An antibody Fv against a cyanobacterial tetratricopeptide repeat protein

A tryptophan stands out from a helix of this target, a tetratricopeptide repeat protein from Cyanophyceae, and the sequence here may be just one domain of it. Around the tryptophan lie alanines, tyrosines, a leucine and an arginine, with the target's N-terminal loop close by. The structures and binding outcomes that follow all come from computation, and none has been measured.

Target sequence: AIKINPNYSDAYYNWGNARSTLGDKKGAIEDYSQAIKINPNYSDAYYNWGNARSTLGDKKGAIEDFQKAADLYKKQGKTADYTDAINRVKKLQ

Starting Fv: VH: QVQLQESGAELMKPGASVKLSCKTSGYTFTDYYIEWLKQRPGHGLEWVGEIDPEDGETKYNEKFKGRATFTADTSSNMAYMQLSSLTTEDSAIYYCARTVGKYFPLLAYWGQGTSVTVSS VL: DIVMTQSPSSLSVSAGEKVTLSCKSSQSLYHSLIKIDLLAWYQQKPGQAPKLLIYGASFRASGVPDRFTGSGSGTDFTLTISSVQAEDLAVYYCQNLYSYPLTFGAGTKLELK

Here is the predicted structure of the unmutated complex.
Amino acid sequence: AIKINPNYSDAYYNWGNARSTLGDKKGAIEDYSQAIKINPNYSDAYYNWGNARSTLGDKKGAIEDFQKAADLYKKQGKTADYTDAINRVKKLQ
Amino acid sequence: QVQLQESGAELMKPGASVKLSCKTSGYTFTDYYIEWLKQRPGHGLEWVGEIDPEDGETKYNEKFKGRATFTADTSSNMAYMQLSSLTTEDSAIYYCARTVGKYFPLLAYWGQGTSVTVSS
Amino acid sequence: DIVMTQSPSSLSVSAGEKVTLSCKSSQSLYHSLIKIDLLAWYQQKPGQAPKLLIYGASFRASGVPDRFTGSGSGTDFTLTISSVQAEDLAVYYCQNLYSYPLTFGAGTKLELK
């Protein structure tokens, strides 16, 4: 069900997730880009951007996205998420 | 591949209770809501409610509140709906469906449906 | 509750014809933050579960043929099938994605003459 009153960045992030799940990876990237434009520190949006670009075959872009997510997760004290993002980078290198 | 497999057809008497199951596979069970829907001939689709398998929180259509109970078993990736105090109005096909996330209730993945027949 | 009203209730057409199905909501389904109308269309063929066709009023789900087009905004929505094929014979439902409870239209049954 729809969560009432997410901020602009959360709304774009969640719509992007819906489009990604339904197979529209390019549309999801547009949505994640909007979420990040509103909130440049949106670590989860970078992570899912990386997932979308990896699925589309853009390894270089996906690495950049996962690295940015990892940097933000580290600053935010999210150690498990940091480790996962770093592992994603390693798998693509 | 996301799959939802529902339990088999049920023949019930008025006043009884029925418990329907929905076995999920191909995705992380706790990441998405499970929606339950009722379809009677001539009445279209009606939302019964939903469960978040992560924490067990539920939301029920007011028409079914007090009679419908949803549960989820994360060890077996099973969702369940129990419907009590059955009447002939409960004769329908019941679907479980998975959402595309926890924010937008788009029903992209559906079980095959379970037929419930209530007759005296 | 948001009431979803579909018309016509049934429609009989010849293969190759263009058809337009109507869905009206009792309240706007427009999500002002993401600027998308939160409406979905489902196709249900006899003996099958519903299948998602259109989401966000106008986006085709994966694998849906180009002849299916969703349009409209606010409270007035349409599903257009530009050239009906035999496999399109089904009941079509629209769904409110905007708020609880989740509500569906009564459906439009599409039949071949």

HC and LC mark the antibody's heavy and light chains, each numbered sequentially, and residues without a chain label belong to the target. Each variant is made from, and compared with, the parent, meaning the best design so far.

At the outset, HC Phe104 and LC Ile34, Ile36, Tyr55 and Phe59 surround Trp15. HC Val100 lies across Ala18, Thr21 and Leu22, while HC Tyr103 and Pro105 reach the N-terminal loop.

Variant 1. LC Leu38Phe lowers predicted affinity. The CDR-L1 leucine only grazes Ile2 and Trp15, and with phenylalanine the complex cannot be modelled reliably. A rigid ring may be too bulky for this spot.

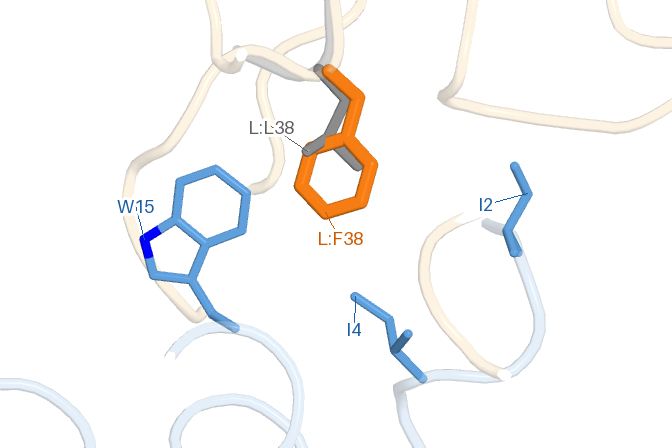
LC Leu38Phe near Ile2, Ile4 and Trp15, with the old side chain gray, the new one orange and target residues blue. Throughout, dashed lines are the polar contacts of just the one model drawn; the description keeps to bonds found in a majority of the models.

Variant 2. With HC Glu35Gln and LC Gly56Pro together, predicted affinity falls. The CDR-H1 glutamate has no stable contact with the target, the CDR-L2 glycine just brushes Trp15, and the variant's placement is uncertain. Proline could distort a backbone that glycine accommodates, but either mutation might be responsible.

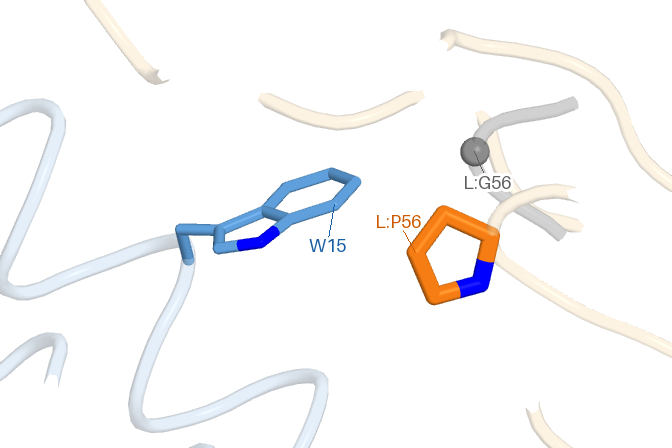
LC Gly56Pro beside Trp15.

Variant 3. Predicted affinity falls with LC Tyr55Gln. This framework tyrosine rests against Trp15, Arg19 and Leu22, and no dependable binding mode emerges without it. Its broad ring probably covers these long side chains in a way that a flexible, polar glutamine cannot.

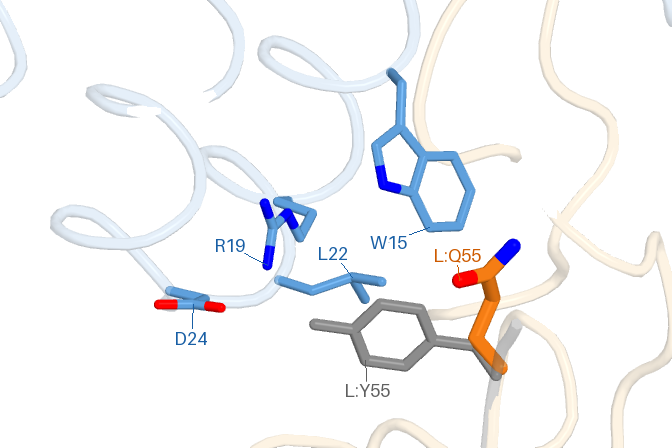
LC Tyr55Gln, laid onto the parent's pose, with Trp15, Arg19, Leu22 and Asp24.

Variant 4. HC Leu106Lys brings a fall in predicted affinity. The CDR-H3 leucine makes glancing contact with Leu22, and the lysine version has no well-defined position on the target. Bringing a charge toward this nonpolar surface is likely to be costly, since it must shed water.

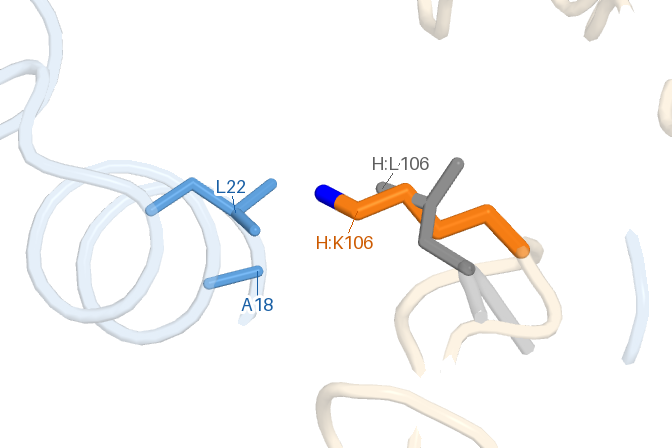
HC Leu106Lys near Ala18 and Leu22.

Variant 5. HC Tyr103Ser is paired with HC Tyr109Ile, both in CDR-H3, and predicted affinity drops. In the parent, HC Tyr103 leans on Lys3 and Asn14, whereas HC Tyr109 hardly reaches Thr21. Two aromatic rings go at once and the resulting model is unreliable, so the loss cannot be assigned to either.

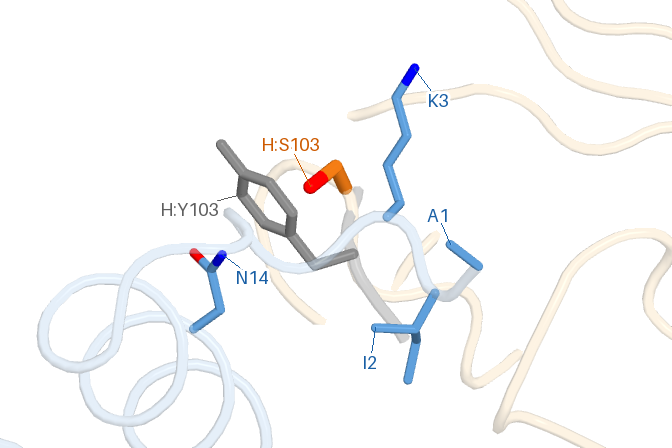
HC Tyr103Ser with Ala1, Ile2, Lys3 and Asn14.

Variant 6. Combining LC Tyr55Thr with LC Tyr100Ala reduces predicted affinity. The first mutation removes the ring covering Trp15, Arg19 and Leu22, and the second removes a light CDR-L3 contact with Ala1 and Ile2. The binding mode is unresolved. The result fits a need for a large ring at LC 55, although the alanine may contribute.

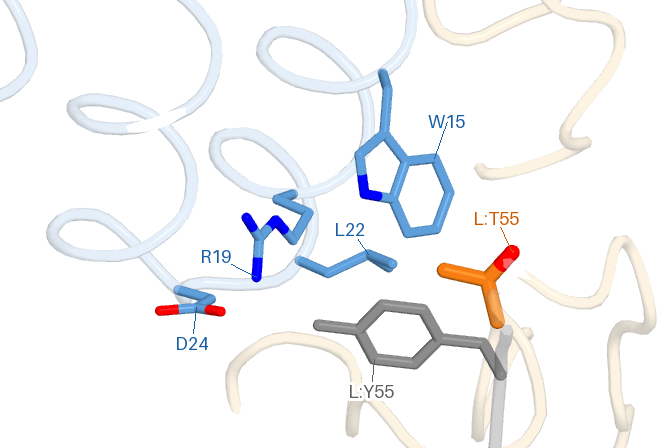
LC Tyr55Thr with Trp15, Arg19, Leu22 and Asp24.

Variant 7. LC Ser99Met leaves predicted affinity essentially unchanged. Serine and methionine alike only skim Ile2 from CDR-L3, so the extra nonpolar length appears to find nothing to bury. The parent keeps its serine.

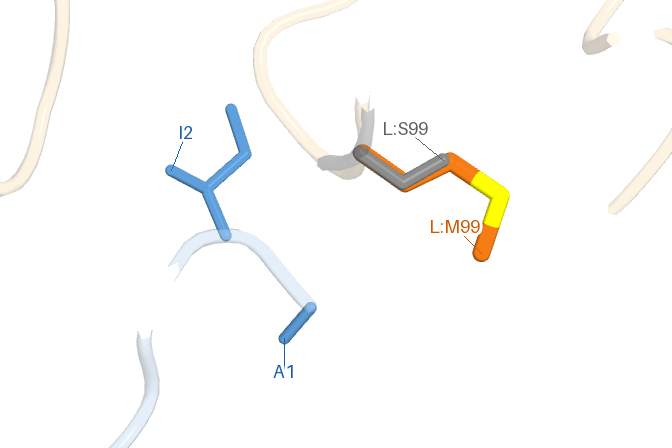
LC Ser99Met near Ala1 and Ile2.

Variant 8. For HC Lys102Arg with LC Tyr55Gln, predicted affinity falls. The CDR-H3 lysine has no persistent target contact, the tyrosine is again lost from the Trp15 patch, and the complex is poorly determined. The glutamine is unfavorable on its own, so this says little about arginine.

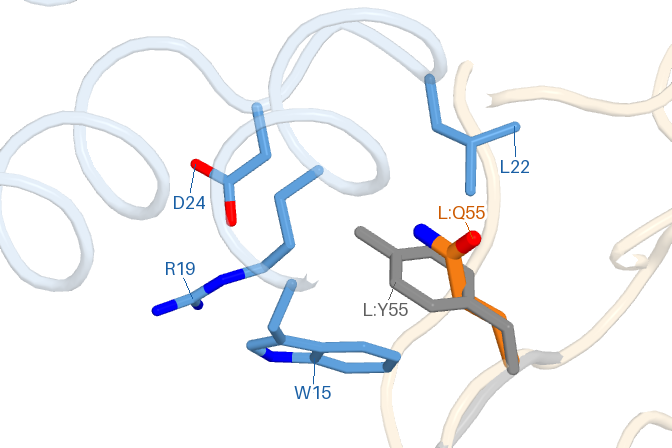
LC Tyr55Gln from this variant, overlaid on the parent's pose, with Trp15, Arg19, Leu22 and Asp24.

Variant 9. Predicted affinity declines when LC Ile34Phe accompanies LC Tyr100Pro. The CDR-L1 isoleucine nestles among Ala11, Tyr12 and Trp15, while the tyrosine sits at the fringe by Ala1 and Ile2. No trustworthy arrangement is found for the variant. Phenylalanine may crowd the isoleucine's niche, or proline may bend CDR-L3.

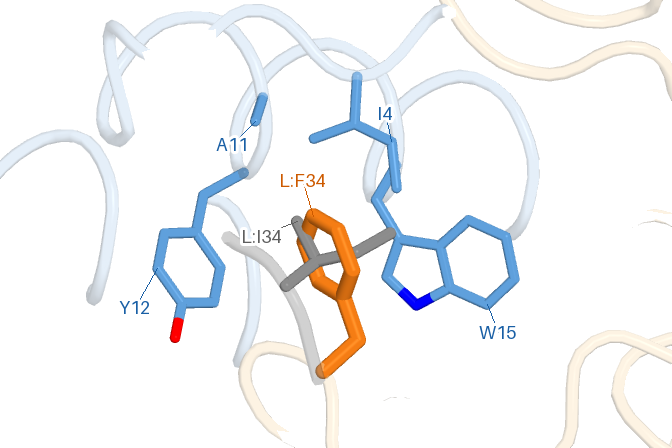
LC Ile34Phe with Ile4, Ala11, Tyr12 and Trp15.

Variant 10. HC Tyr103Ala plus HC Pro105Leu holds predicted affinity about level. Alanine keeps the contact with Asn14 but gives up Lys3, and leucine takes over the proline's contact with Ile2. Meanwhile HC Tyr33 now lies against Lys3 and hydrogen-bonds to it, which may compensate. The HC 103 ring is thus dispensable in this combination, but neither mutation is kept.

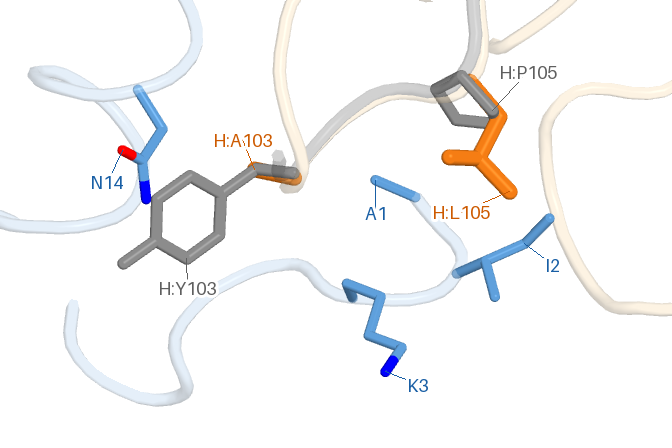
HC Tyr103Ala and HC Pro105Leu with Ala1, Ile2, Lys3 and Asn14.

Variant 11. Predicted affinity hardly moves with LC Ser62Tyr. This CDR-L2 position has only marginal contact with Leu22, before and after. It seems to lie at the rim, where a ring is tolerated but adds little, and the serine stays.

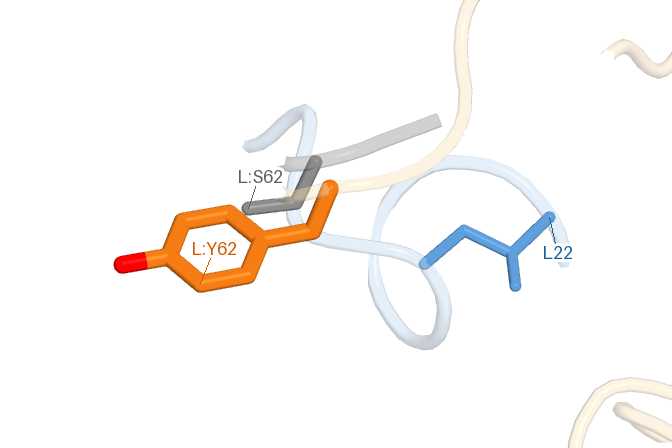
LC Ser62Tyr near Leu22.

Variant 12. HC Lys102Tyr makes predicted affinity fall. The lysine has no lasting contact to lose and the variant cannot be placed with confidence, so the contacts offer no explanation. An effect on the shape of CDR-H3 is one possibility.

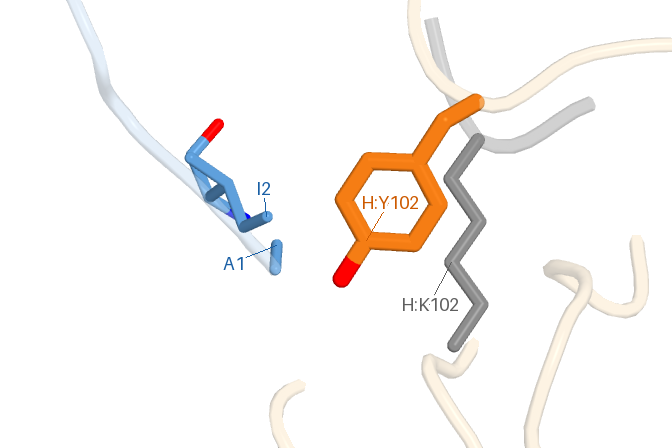
HC Lys102Tyr near Ala1 and Ile2.

Variant 13. With LC Ile34Thr alone, predicted affinity falls. The parent's fit against Ala11, Tyr12 and Trp15 gives way to an uncertain model. Threonine is branched like isoleucine but smaller and polar. Taken with variant 9, this suggests that the niche prefers a medium-sized aliphatic side chain.

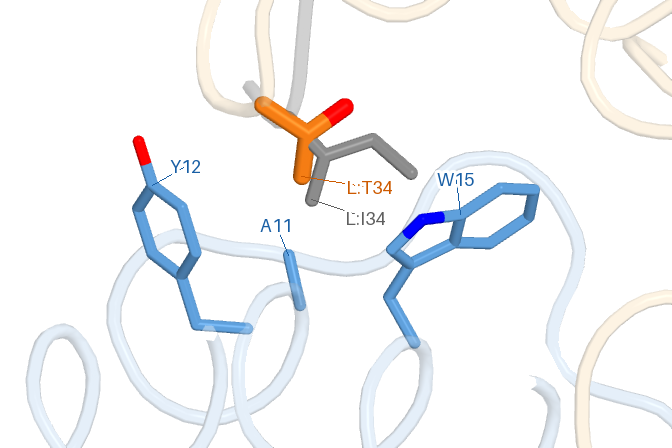
LC Ile34Thr with Ala11, Tyr12 and Trp15.

Variant 14. HC Leu106Met raises predicted affinity. Where leucine only brushes Leu22, methionine settles against both Leu22 and Trp15. HC Phe104 also gains contact with Ala18, and LC Leu33 with Asn5. An unbranched, flexible side chain presumably reaches the indole better, without the charge that lysine brings. This variant becomes the parent.

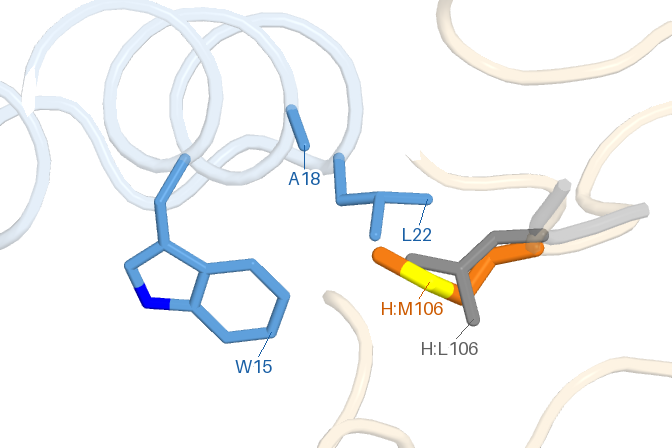
HC Leu106Met with Trp15, Ala18 and Leu22.

Variant 15. Predicted affinity rises with HC Tyr33Phe and LC Leu33Met. In CDR-H1, a tyrosine that grazes Lys3 becomes a phenylalanine resting on Ala1 and Ile2, nonpolar partners suited to a ring with no hydroxyl. In CDR-L1, methionine keeps the leucine's contacts with Asn5, Tyr8 and Ala11 and adds Asn7. Elsewhere, HC Glu57 gains a hydrogen bond to the Ala1 backbone and HC Lys102 meets Lys3, while HC Met106 loses Leu22. A closer fit along the N-terminal loop may explain the gain, though the credit cannot be divided. Both mutations carry forward.

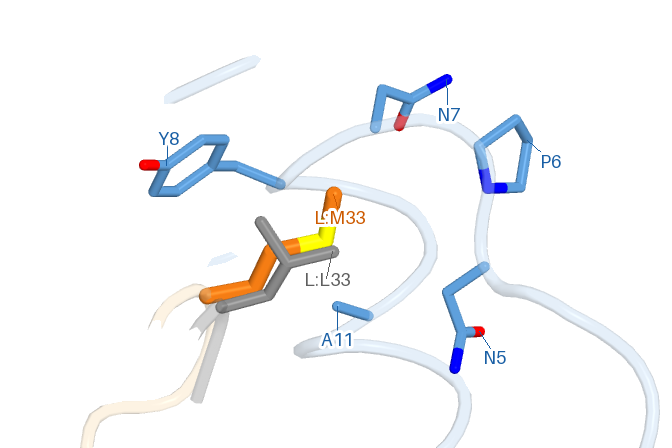
LC Leu33Met with Asn5, Pro6, Asn7, Tyr8 and Ala11.

Variant 16. HC Gly101Ser together with LC Ser32Thr gives a rise in predicted affinity. The CDR-H3 glycine scarcely meets Ile2, whereas serine sits against Ala18, perhaps filling a small gap or steadying the loop. The CDR-L1 threonine, like the serine before it, only skims Tyr8. The charge of HC Lys102 now comes close to that of Lys3, a potential repulsion that is apparently outweighed. Neither mutation is tested alone, and both pass into the new parent.

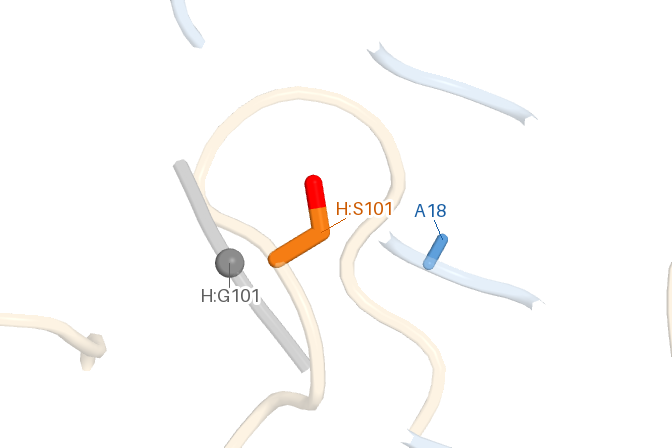
HC Gly101Ser beside Ala18.

Variant 17. When HC Tyr103Gly is combined with LC Met33Leu, predicted affinity falls sharply. In this parent the tyrosine spans Lys3, Ile4, Asn5 and Asn14, but glycine offers only a backbone hydrogen bond to Asn5. Leucine keeps Tyr8 and bonds through its backbone to Tyr12, yet loses the methionine's Asn7 and Ala11. CDR-H3 appears to shift, with HC Val100, Ser101 and Pro105 finding Thr21, Asn17 and Ile4, respectively. HC Lys102 leaves Lys3, which relieves the charge pairing but breaks their packing and a hydrogen bond between their backbones. Since alanine is tolerated at HC 103 in variant 10, the cause may be glycine's flexibility, the ring's larger role in this parent, or the accompanying leucine.

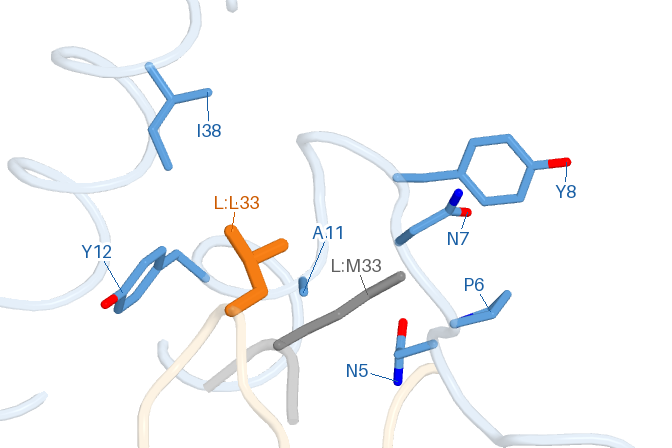
LC Met33Leu with Asn5, Pro6, Asn7, Tyr8, Ala11, Tyr12 and Ile38.

Variant 18. HC Glu54Asp with HC Glu57Tyr, both in CDR-H2, lowers predicted affinity. HC Glu54 lightly touches Lys3, and HC Glu57 lies against Ala1 and hydrogen-bonds to its backbone. Neither replacement keeps a stable contact. Aspartate may be too short, and tyrosine lacks the carboxylate that suits a backbone amino group, but their effects are not separated.

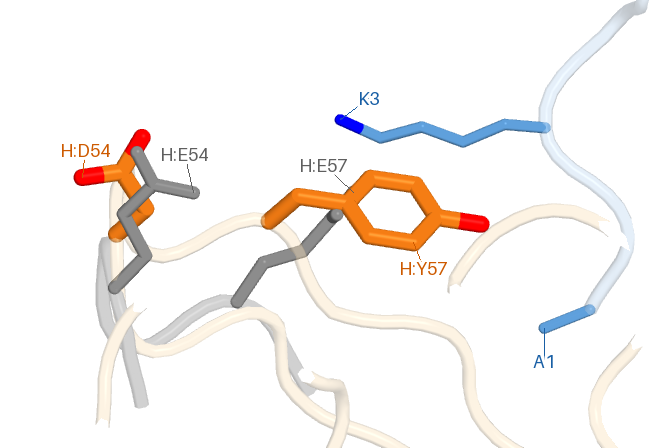
HC Glu57Tyr and HC Glu54Asp with Ala1 and Lys3.

The best design is variant 16, carrying HC Tyr33Phe, Gly101Ser and Leu106Met with LC Ser32Thr and Leu33Met. Its predicted affinity is far above that of the starting Fv, and its interface is modelled with confidence.

Final Fv: VH: QVQLQESGAELMKPGASVKLSCKTSGYTFTDYFIEWLKQRPGHGLEWVGEIDPEDGETKYNEKFKGRATFTADTSSNMAYMQLSSLTTEDSAIYYCARTVSKYFPMLAYWGQGTSVTVSS VL: DIVMTQSPSSLSVSAGEKVTLSCKSSQSLYHTMIKIDLLAWYQQKPGQAPKLLIYGASFRASGVPDRFTGSGSGTDFTLTISSVQAEDLAVYYCQNLYSYPLTFGAGTKLELK

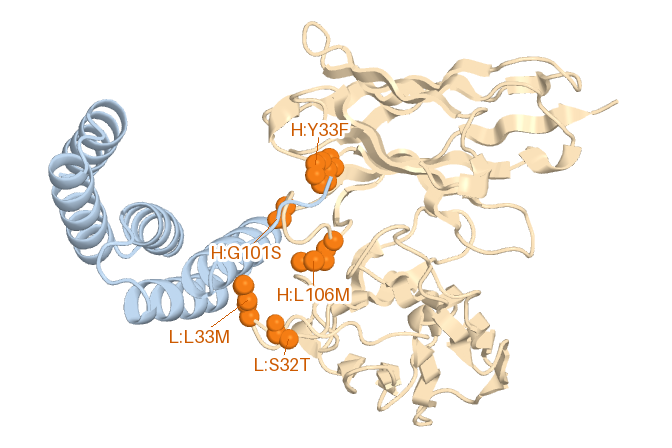
The final complex, with the target pale blue, the Fv pale orange and side chains that differ from the start as orange spheres.

For this target, the predictions favor a nonpolar enclosure of Trp15. The clearest preferences are tyrosine at LC 55, isoleucine at LC 34 and methionine at HC 106, with HC Phe104, LC Ile36 and LC Phe59 completing the wall. HC Val100, HC Ser101 and LC Leu52 cover the helix from Ala18 to Leu22.

They also favor a grip on the N-terminal loop, though that evidence comes mostly from paired mutations. HC Phe33, HC Pro105 and LC Tyr100 supply nonpolar surface at Ile2, HC Tyr103 spreads over Lys3 to Asn5, and flexible LC Met33 reaches Asn7, Tyr8 and Ala11. HC Glu57, HC Lys102 and LC Tyr100 hydrogen-bond to the loop's backbone. The contacts with Ala1 could differ if the chain extends further in the full protein.

The predictions disfavor smaller polar residues at LC 34 and LC 55, a positive charge at HC 106, and aromatic rings at LC 38 or HC 102. Glycine at HC 103 and shortening or neutralizing the CDR-H2 glutamates are also suspect, while the larger side chains tried at LC 62 and LC 99 bring no predicted gain.